Side-chain replacements in a nanobody against a DUF465 protein

The target is a DUF465 domain-containing protein from a Bdellovibrionales bacterium.

Target sequence: MSDSEHDLVSEFPEFRDKIHDLKVTDGHFRALFERYHEVNKLVMAAEHRTQPMSEEEEGKLRKERMQLKDDLYSILTTESS

Starting nanobody, numbered sequentially along the chain: QVKLEESGGGLVQAGGSLRLSCAASGSISSIDRMGWFRQAPGKEREFVADISIALGFTYYADSVKGRFTIYRDNYKNTVYLQMNSLKPEDTAVYYCNALIRGERGRYWGQGTQVTVSS

Backbone model:
Amino acid sequence: MSDSEHDLVSEFPEFRDKIHDLKVTDGHFRALFERYHEVNKLVMAAEHRTQPMSEEEEGKLRKERMQLKDDLYSILTTESS
Amino acid sequence: QVKLEESGGGLVQAGGSLRLSCAASGSISSIDRMGWFRQAPGKEREFVADISIALGFTYYADSVKGRFTIYRDNYKNTVYLQMNSLKPEDTAVYYCNALIRGERGRYWGQGTQVTVSS
């Protein structure tokens, strides 16, 4: 899991430096970041050809990915002064 | 604006079980996630588990997968951490946390001590 911040940096390039810092210094942010990366991998794998993942399961993961992205954004915009 | 009250900590033998509770009060409708962190003496606070309140998705640190279960009550204002097969390495102060989307803030409880004796 050496470079899991790329997906989030692509979404929020203006926060590149803060993402790097929080991943190292903020355990809550790091946990959510790692979960976001894992969920994104699962969704991308499902889009290609996964039988064990129904449309309902894929839809749940897409909702989780969206919520995680919003949660991470909320942390990024807090204390950004 | 949100208050978190942990309970359920204590002393238990290795192999035993405990259930932690975290009750949220105040402006709880805006809580997106609640979860648990722990901090042993001389170590950084580390993630244990969390749950998305509206959607019910759970996430666990690798060190606790299969042993700990996080869940929420029917009213989504209390989360529980069921800790089974406890090890001395699980000894720490356990902190509840909540992420609030609308206020862009994170809240922490006061912590509850868990001590696992060999």
């Amino acid at each position: 899991m050496s470079d899991s911040e790329h997906d989030l940096v692509s979404e929020f390039p203006e926060f590149r430096d803060k993402i790097h810092d929080l991943k190292v210094t903020d355990g809550h942010f790091r946990a959510l970041f790692e979960r976001y990366h894992e969920v994104n991998k699962l969704v991308m794998a499902a889009e290609h050809r996964t039988q064990p993942m129904s449309e309902e399961e894929e839809g749940k993961l897409r909702k989780e990915r969206m919520q995680l992205k919003d949660d991470l954004y909320s942390i990024l915009t807090t204390e950004s002064s | 604006q949100v208050k978190l009250e942990e309970s359920g900590g204590g002393l238990v033998q290795a192999g035993g079980s405990l259930r932690l509770s975290c009750a949220a009060s105040g402006s709880i409708s805006s809580i997106d996630r609640m979860g648990w962190f722990r901090q042993a003496p001389g170590k950084e606070r580390e993630f244990v588990a969390d749950i998305s309140i509206a959607l019910g998705f759970t996430y666990y640190a690798d060190s606790v997968k299969g042993r700990f279960t996080i869940y929420r009550d029917n009213y989504k204002n209390t989360v529980y951490l069921q800790m089974n097969s406890l090890k001395p390495e699980d000894t720490a102060v356990y902190y509840c946390n909540a992420l609030i989307r609308g206020e862009r803030g994170r809240y922490w409880g006061q912590g509850t001590q868990v001590t696992v004796s060999s």

Every structure and binding change described here is a computed prediction rather than a measurement.

1. Q: Are D32→N in the binder's CDR1 and D50→S in its CDR2 a good idea or a bad idea for binding?

A: A good idea: predicted affinity rises, and both replacements are kept. The binder's D32 sits near the target's D71, a pairing of like charges, whereas neutral N32 lightly brushes D71 and Q67. The binder's D50 only grazes the target's L32, while S50 rests against the target's H28 and hydrogen-bonds to it. Either the relieved repulsion or the new bond could explain the gain.

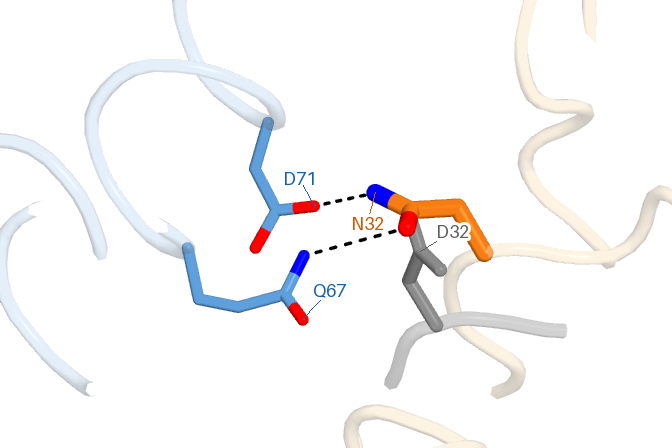
D32→N near the target's Q67 and D71, with the old side chain gray, the new one orange and target residues blue. In every panel, a dashed line is a polar contact in that particular model; the description keeps to bonds found in a majority of the models.

2. Q: Is Y59→K in CDR2 likely to make the binder stickier than the best design so far?

A: No, it is predicted to be far less sticky, so Y59 stays. The tyrosine lies against the target's L32, R35, E64 and L68 and hydrogen-bonds to E64. With lysine, the binder cannot be placed reliably. A positive charge probably fits poorly among leucines and beside an arginine.

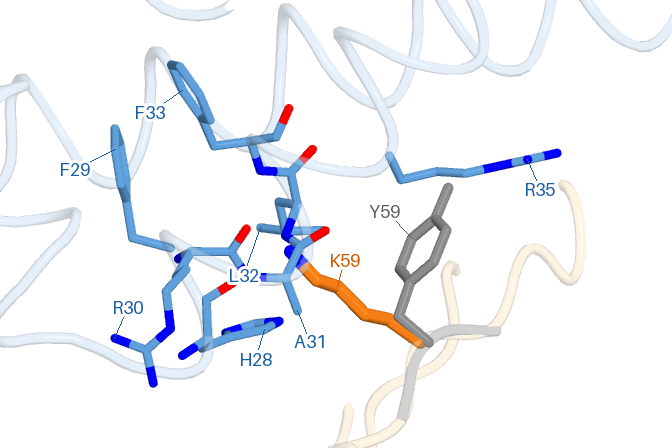
Y59→K laid onto the earlier design's pose, with target residues including A31, L32 and R35.

3. Q: Do Y59→V and, in CDR3, G102→K reduce binding to the target?

A: No, they greatly increase predicted binding, and both carry forward. Valine gives up the tyrosine's reach to the target's E64 and L68 and settles against A31, L32 and R35. A compact hydrophobic group may seat better on this helix. Binder position 102 makes no steady contact before or after, so valine is the likelier cause, though this variant cannot separate the two.

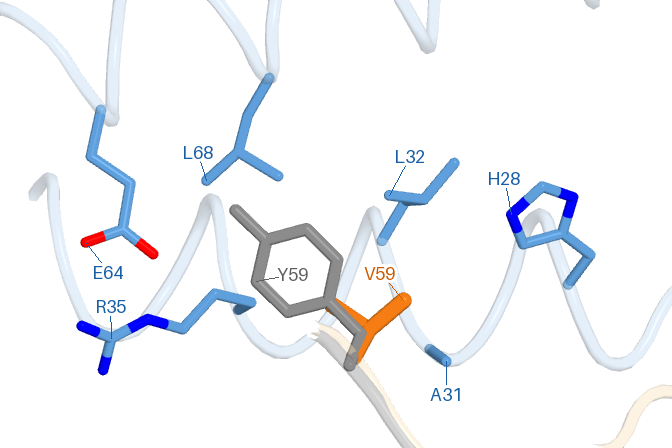
Y59→V with the target's A31, L32, R35, E64 and L68.

4. Q: Do S52→A in CDR2 and L99→K in CDR3 help or hurt?

A: They help predicted binding, and both join the best design so far. Alanine keeps the serine's contact with the target's Q67. The binder's L99 leans on the target's D71, S74 and I75, whereas K99 hydrogen-bonds to S74. Lysine may suit this largely polar, acidic stretch, but the credit belongs to the pair.

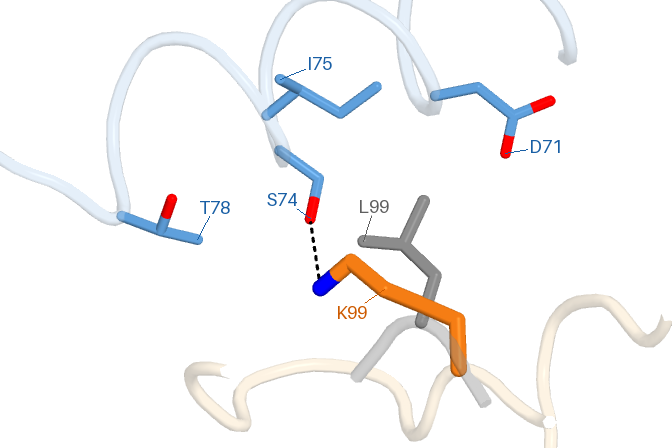
L99→K with the target's D71, S74, I75 and T78.

5. Q: Does the variant with N32→H and R33→K, both in CDR1, gain or lose affinity?

A: It loses a great deal of predicted affinity and is dropped. In the best design so far, the binder's N32 hydrogen-bonds to the target's D71, and R33 forms a salt bridge with the same aspartate. The variant has no dependable modelled pose. Lysine keeps the charge but lacks arginine's broad hydrogen-bonding head, and histidine is bulkier than asparagine, so either could upset this arrangement.

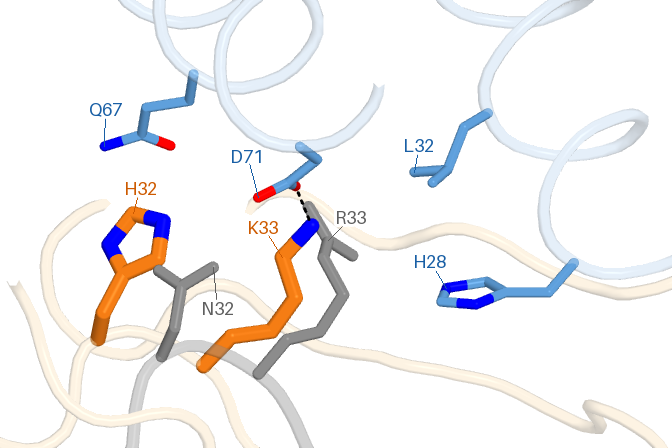
R33→K and N32→H with the target's H28, L32, Q67 and D71.

6. Q: Would you say R33→I and V59→L make a better or a worse binder?

A: A much worse binder in the prediction, and neither is kept. The binder's position on the target becomes uncertain. Isoleucine cannot replace R33's salt bridge with the target's D71. Leucine branches farther from the backbone than valine and may fit differently against the target's A31, L32 and R35. The loss cannot be pinned on one of them.

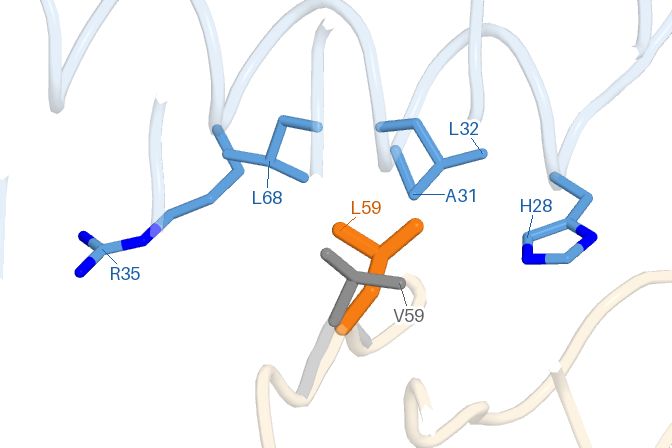
V59→L laid onto the earlier design's pose, with the target's A31, L32, R35 and L68.

7. Q: Are F57→S in CDR2 and R106→N in CDR3 a good idea or a bad idea?

A: Neither, really. Predicted binding holds steady, and the best design so far stands. The binder's F57 spreads over the target's K60, K63, E64 and Q67, while serine reaches only E64. N106 loses the arginine's hydrogen bond to the target's H28. The binder's L55 picks up contact with the target's K63 and Q67, which may compensate for the missing ring.

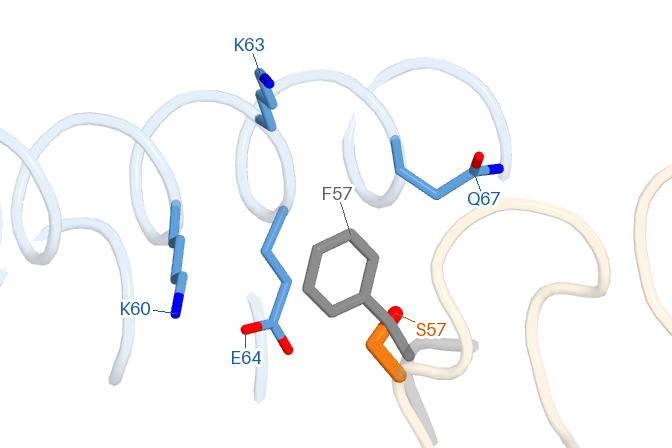
F57→S with the target's K60, K63, E64 and Q67.

8. Q: Are V59→Y and K99→D likely to make the binder stickier?

A: No, predicted stickiness falls sharply, and the variant is set aside. Tyrosine regains the target's L68 and the hydrogen bond to E64 but leaves A31. D99 loses the lysine's bond to the target's S74 and finds no steady partner. A negative charge may be unwelcome near this acidic helix, and the bulky tyrosine may also be at fault.

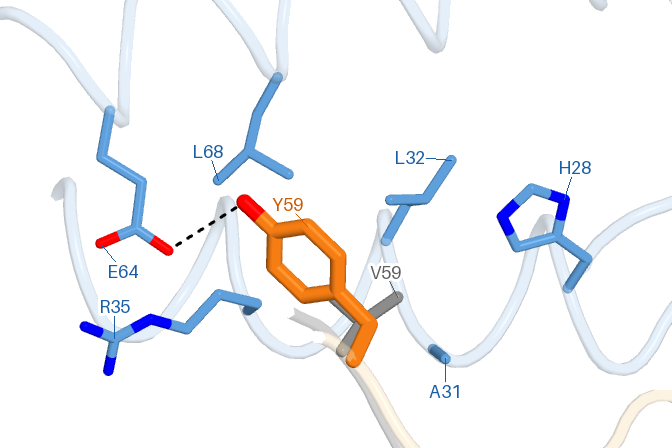
V59→Y with the target's A31, L32, R35, E64 and L68.

9. Q: Does V59→Y together with K99→L reduce binding?

A: Yes, it greatly reduces predicted binding, so V59 and K99 remain. Tyrosine makes the same contacts as in the previous variant, while leucine trades the hydrogen bond with the target's S74 for contact with I75. The drop therefore does not require a negative charge at binder position 99. Both variants add tyrosine and remove lysine, and either change could be costly.

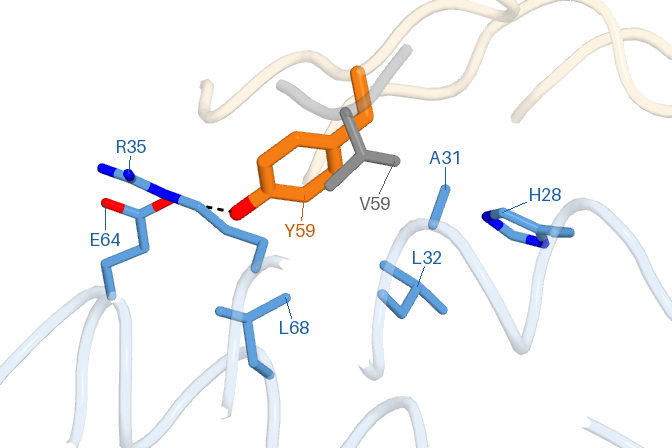
V59→Y beside the target's H28, A31, L32, R35, E64 and L68.

10. Q: Does S50→D, on its own, help or hurt?

A: Neither: predicted binding is about the same, and S50 stays. Aspartate touches the target's H28 and hydrogen-bonds to it just as serine does, so either small polar side chain seems to serve. This hints that the first variant's gain owes more to D32→N, although the rest of the binder has changed since then.

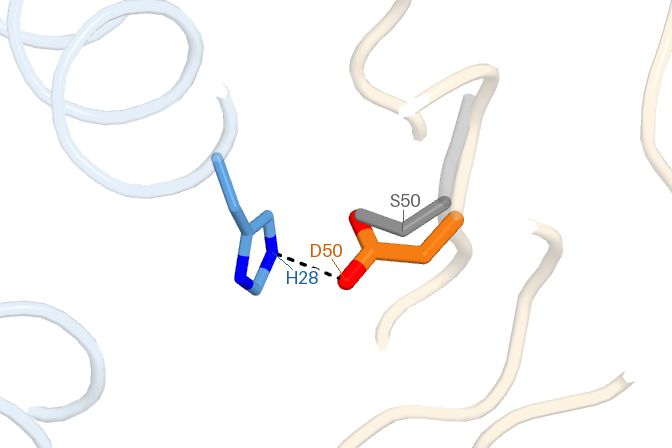
S50→D with the target's H28.

11. Q: Does the variant with S50→F and R106→L gain or lose affinity?

A: It loses heavily in predicted affinity and is discarded. The binder's S50 and R106 both hydrogen-bond to the target's H28. Neither new side chain can do so, and no trustworthy pose emerges. Since variant 7 tolerates losing R106, crowding by phenylalanine at binder position 50 is the more plausible cause, though it is not tested alone.

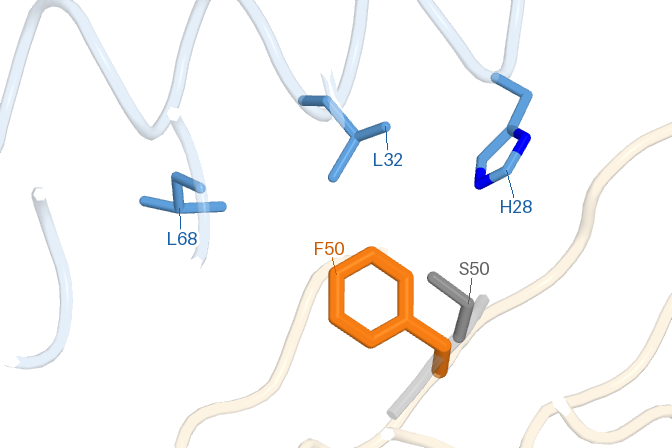
S50→F with the target's H28, L32 and L68.

12. Q: How would you judge N97→F in CDR3: a better or a worse binder?

A: A better binder by prediction, and it becomes the best design so far. N97 has no steady contact at this stage, whereas phenylalanine lies against the target's H28, probably giving that ring a broad surface to rest on. The loop's other contacts shift too. The binder's G105 gains a backbone-to-backbone hydrogen bond with the target's T78, while its R104 leaves T78 and its K99 releases the target's S74.

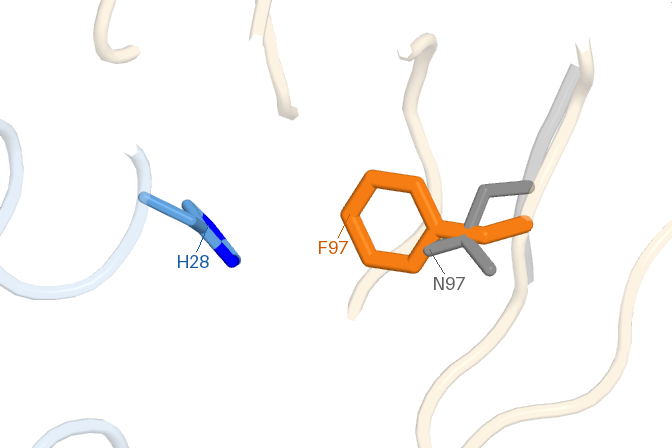
N97→F with the target's H28.

13. Q: Are V59→I and K102→Q a good idea or a bad idea?

A: Neither, as predicted affinity stays level, and they are not adopted. Isoleucine, which like valine branches close to the backbone, covers the same A31, L32 and R35 on the target. Binder position 102 only skims the target's T78 with either side chain, so its positive charge appears dispensable.

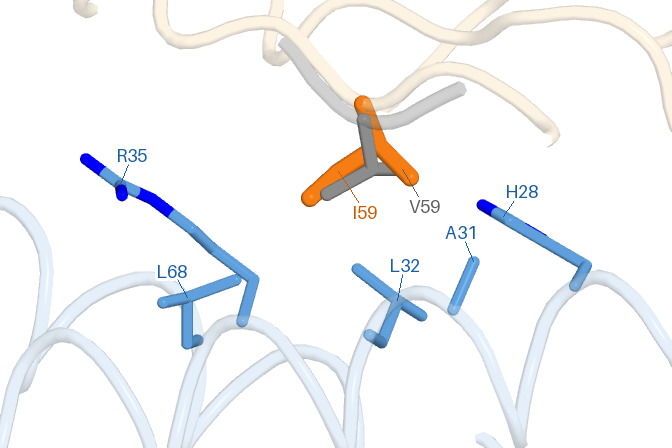
V59→I with the target's A31, L32, R35 and L68.

14. Q: Are A52→S and V59→Y likely to make the binder stickier?

A: No, it is expected to be less sticky, and the best design so far is unchanged. Serine touches the target's Q67 as alanine does. Tyrosine again exchanges the target's A31 for L68 and a hydrogen bond to E64. Elsewhere, the binder's N32 loses its bond to the target's Q67, and its R101 loses a salt bridge with the target's D70. The larger ring may nudge the binder out of position, though serine could contribute.

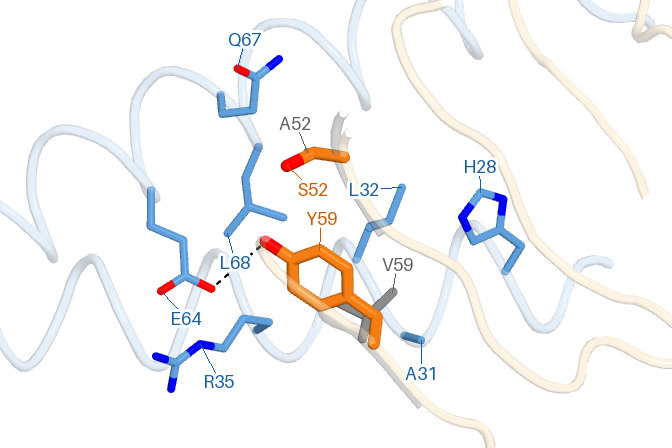
V59→Y and A52→S with the target's A31, L32, R35, E64, Q67 and L68.

15. Q: Do N32→M in CDR1 and R101→K in CDR3 reduce binding?

A: No, predicted binding holds, but without a gain they are not kept. Methionine swaps hydrogen bonds to the target's Q67 and D71 for close contact with D70, D71 and S74. K101 preserves the arginine's salt bridge to the target's D70 and its backbone hydrogen bond to S74. Binder position 32 apparently can do without hydrogen bonds, and either basic side chain can pair with D70.

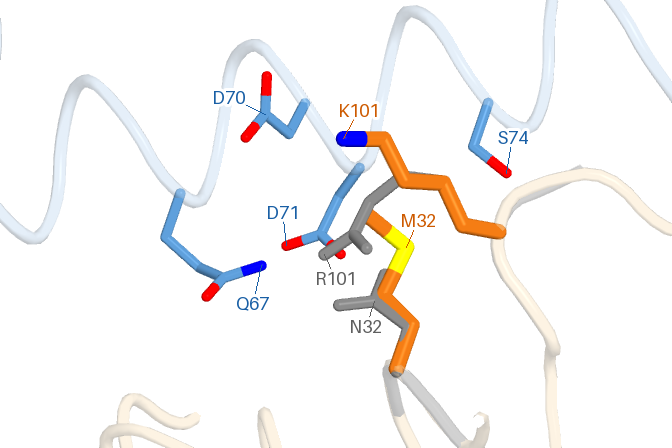
N32→M and R101→K with the target's Q67, D70, D71 and S74.

16. Q: Do R33→Y and, in CDR3, E103→H help or hurt?

A: They hurt predicted binding and are left behind. Y33 touches the target's H28, L32 and D71, but offers D71 a hydrogen bond in place of a salt bridge. Binder position 103 stays at the fringe, near the target's T78, while the binder's N32 and A52 both lose hold of the target's Q67. Every variant lacking R33 fares worse, which suggests that arginine specifically suits D71, though each carries a second replacement.

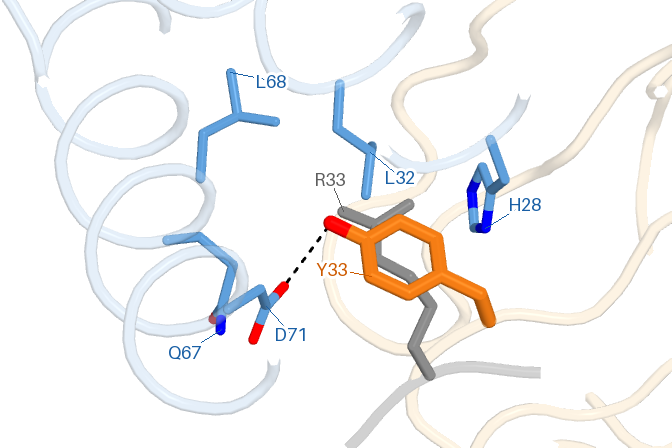
R33→Y with the target's H28, L32, Q67, L68 and D71.

17. Q: Does the variant with S50→D and V59→Y gain or lose affinity?

A: It loses predicted affinity, so S50 and V59 remain. Aspartate keeps the hydrogen bond to the target's H28. Tyrosine bonds to the target's E64 and Q67 but leaves A31, and the binder's N32 loses its bonds to the target's Q67 and D71. Because S50→D alone is neutral in variant 10, tyrosine is the likely cause, despite its extra hydrogen bonds.

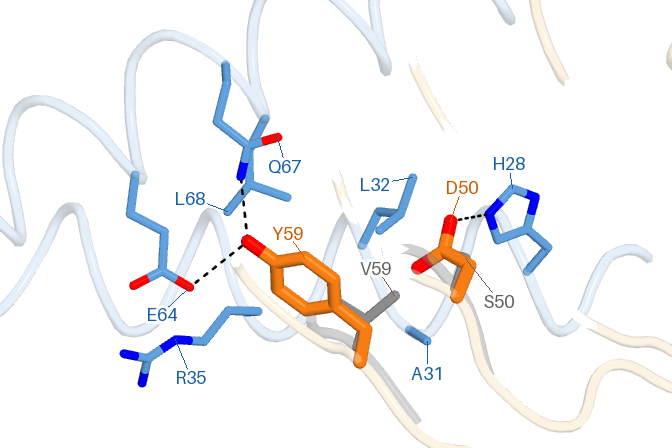
V59→Y and S50→D with the target's H28, A31, L32, R35, E64 and Q67.

The best design overall is variant 12, which carries D32→N, D50→S, S52→A, Y59→V, N97→F, L99→K and G102→K. It has a confidently modelled interface and is predicted to bind far better than the starting nanobody.

Final sequence: QVKLEESGGGLVQAGGSLRLSCAASGSISSINRMGWFRQAPGKEREFVASIAIALGFTVYADSVKGRFTIYRDNYKNTVYLQMNSLKPEDTAVYYCFAKIRKERGRYWGQGTQVTVSS

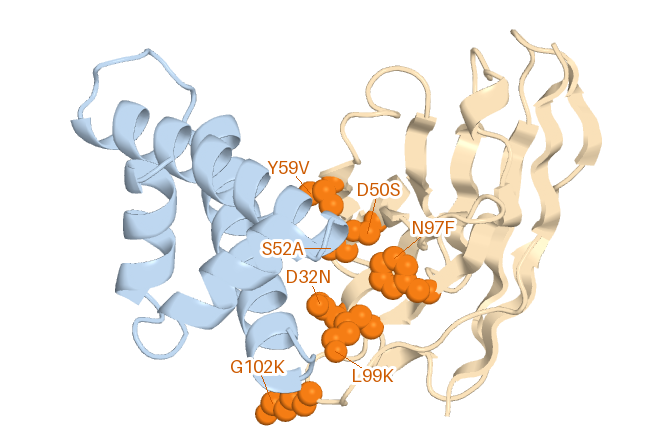
The final complex, with the target pale blue, the binder pale orange and the side chains that differ from the start shown as orange spheres.

On the target's H28 helix, the predictions favor a close, mostly hydrophobic fit. The binder's F37, F47 and F97 gather around that histidine, and a small polar residue at binder position 50, serine or aspartate, hydrogen-bonds to it. The target's A31, L32 and R35 are best met by valine or isoleucine at binder position 59.

Along the target's acidic stretch, the predictions favor positive partners: arginine at binder position 33 for D71, arginine or lysine at 101 for D70, and lysine at 99, which in the final model bonds to T78 and pairs with E79. Binder position 32 does well with uncharged asparagine or methionine, while positions 57, 102 and 106 appear more forgiving.

The predictions argue against lysine or tyrosine at binder position 59. With less certainty, since these changes come in pairs, they also discourage replacing R33, placing a large ring at 50, and putting an acidic side chain at 32 or 99.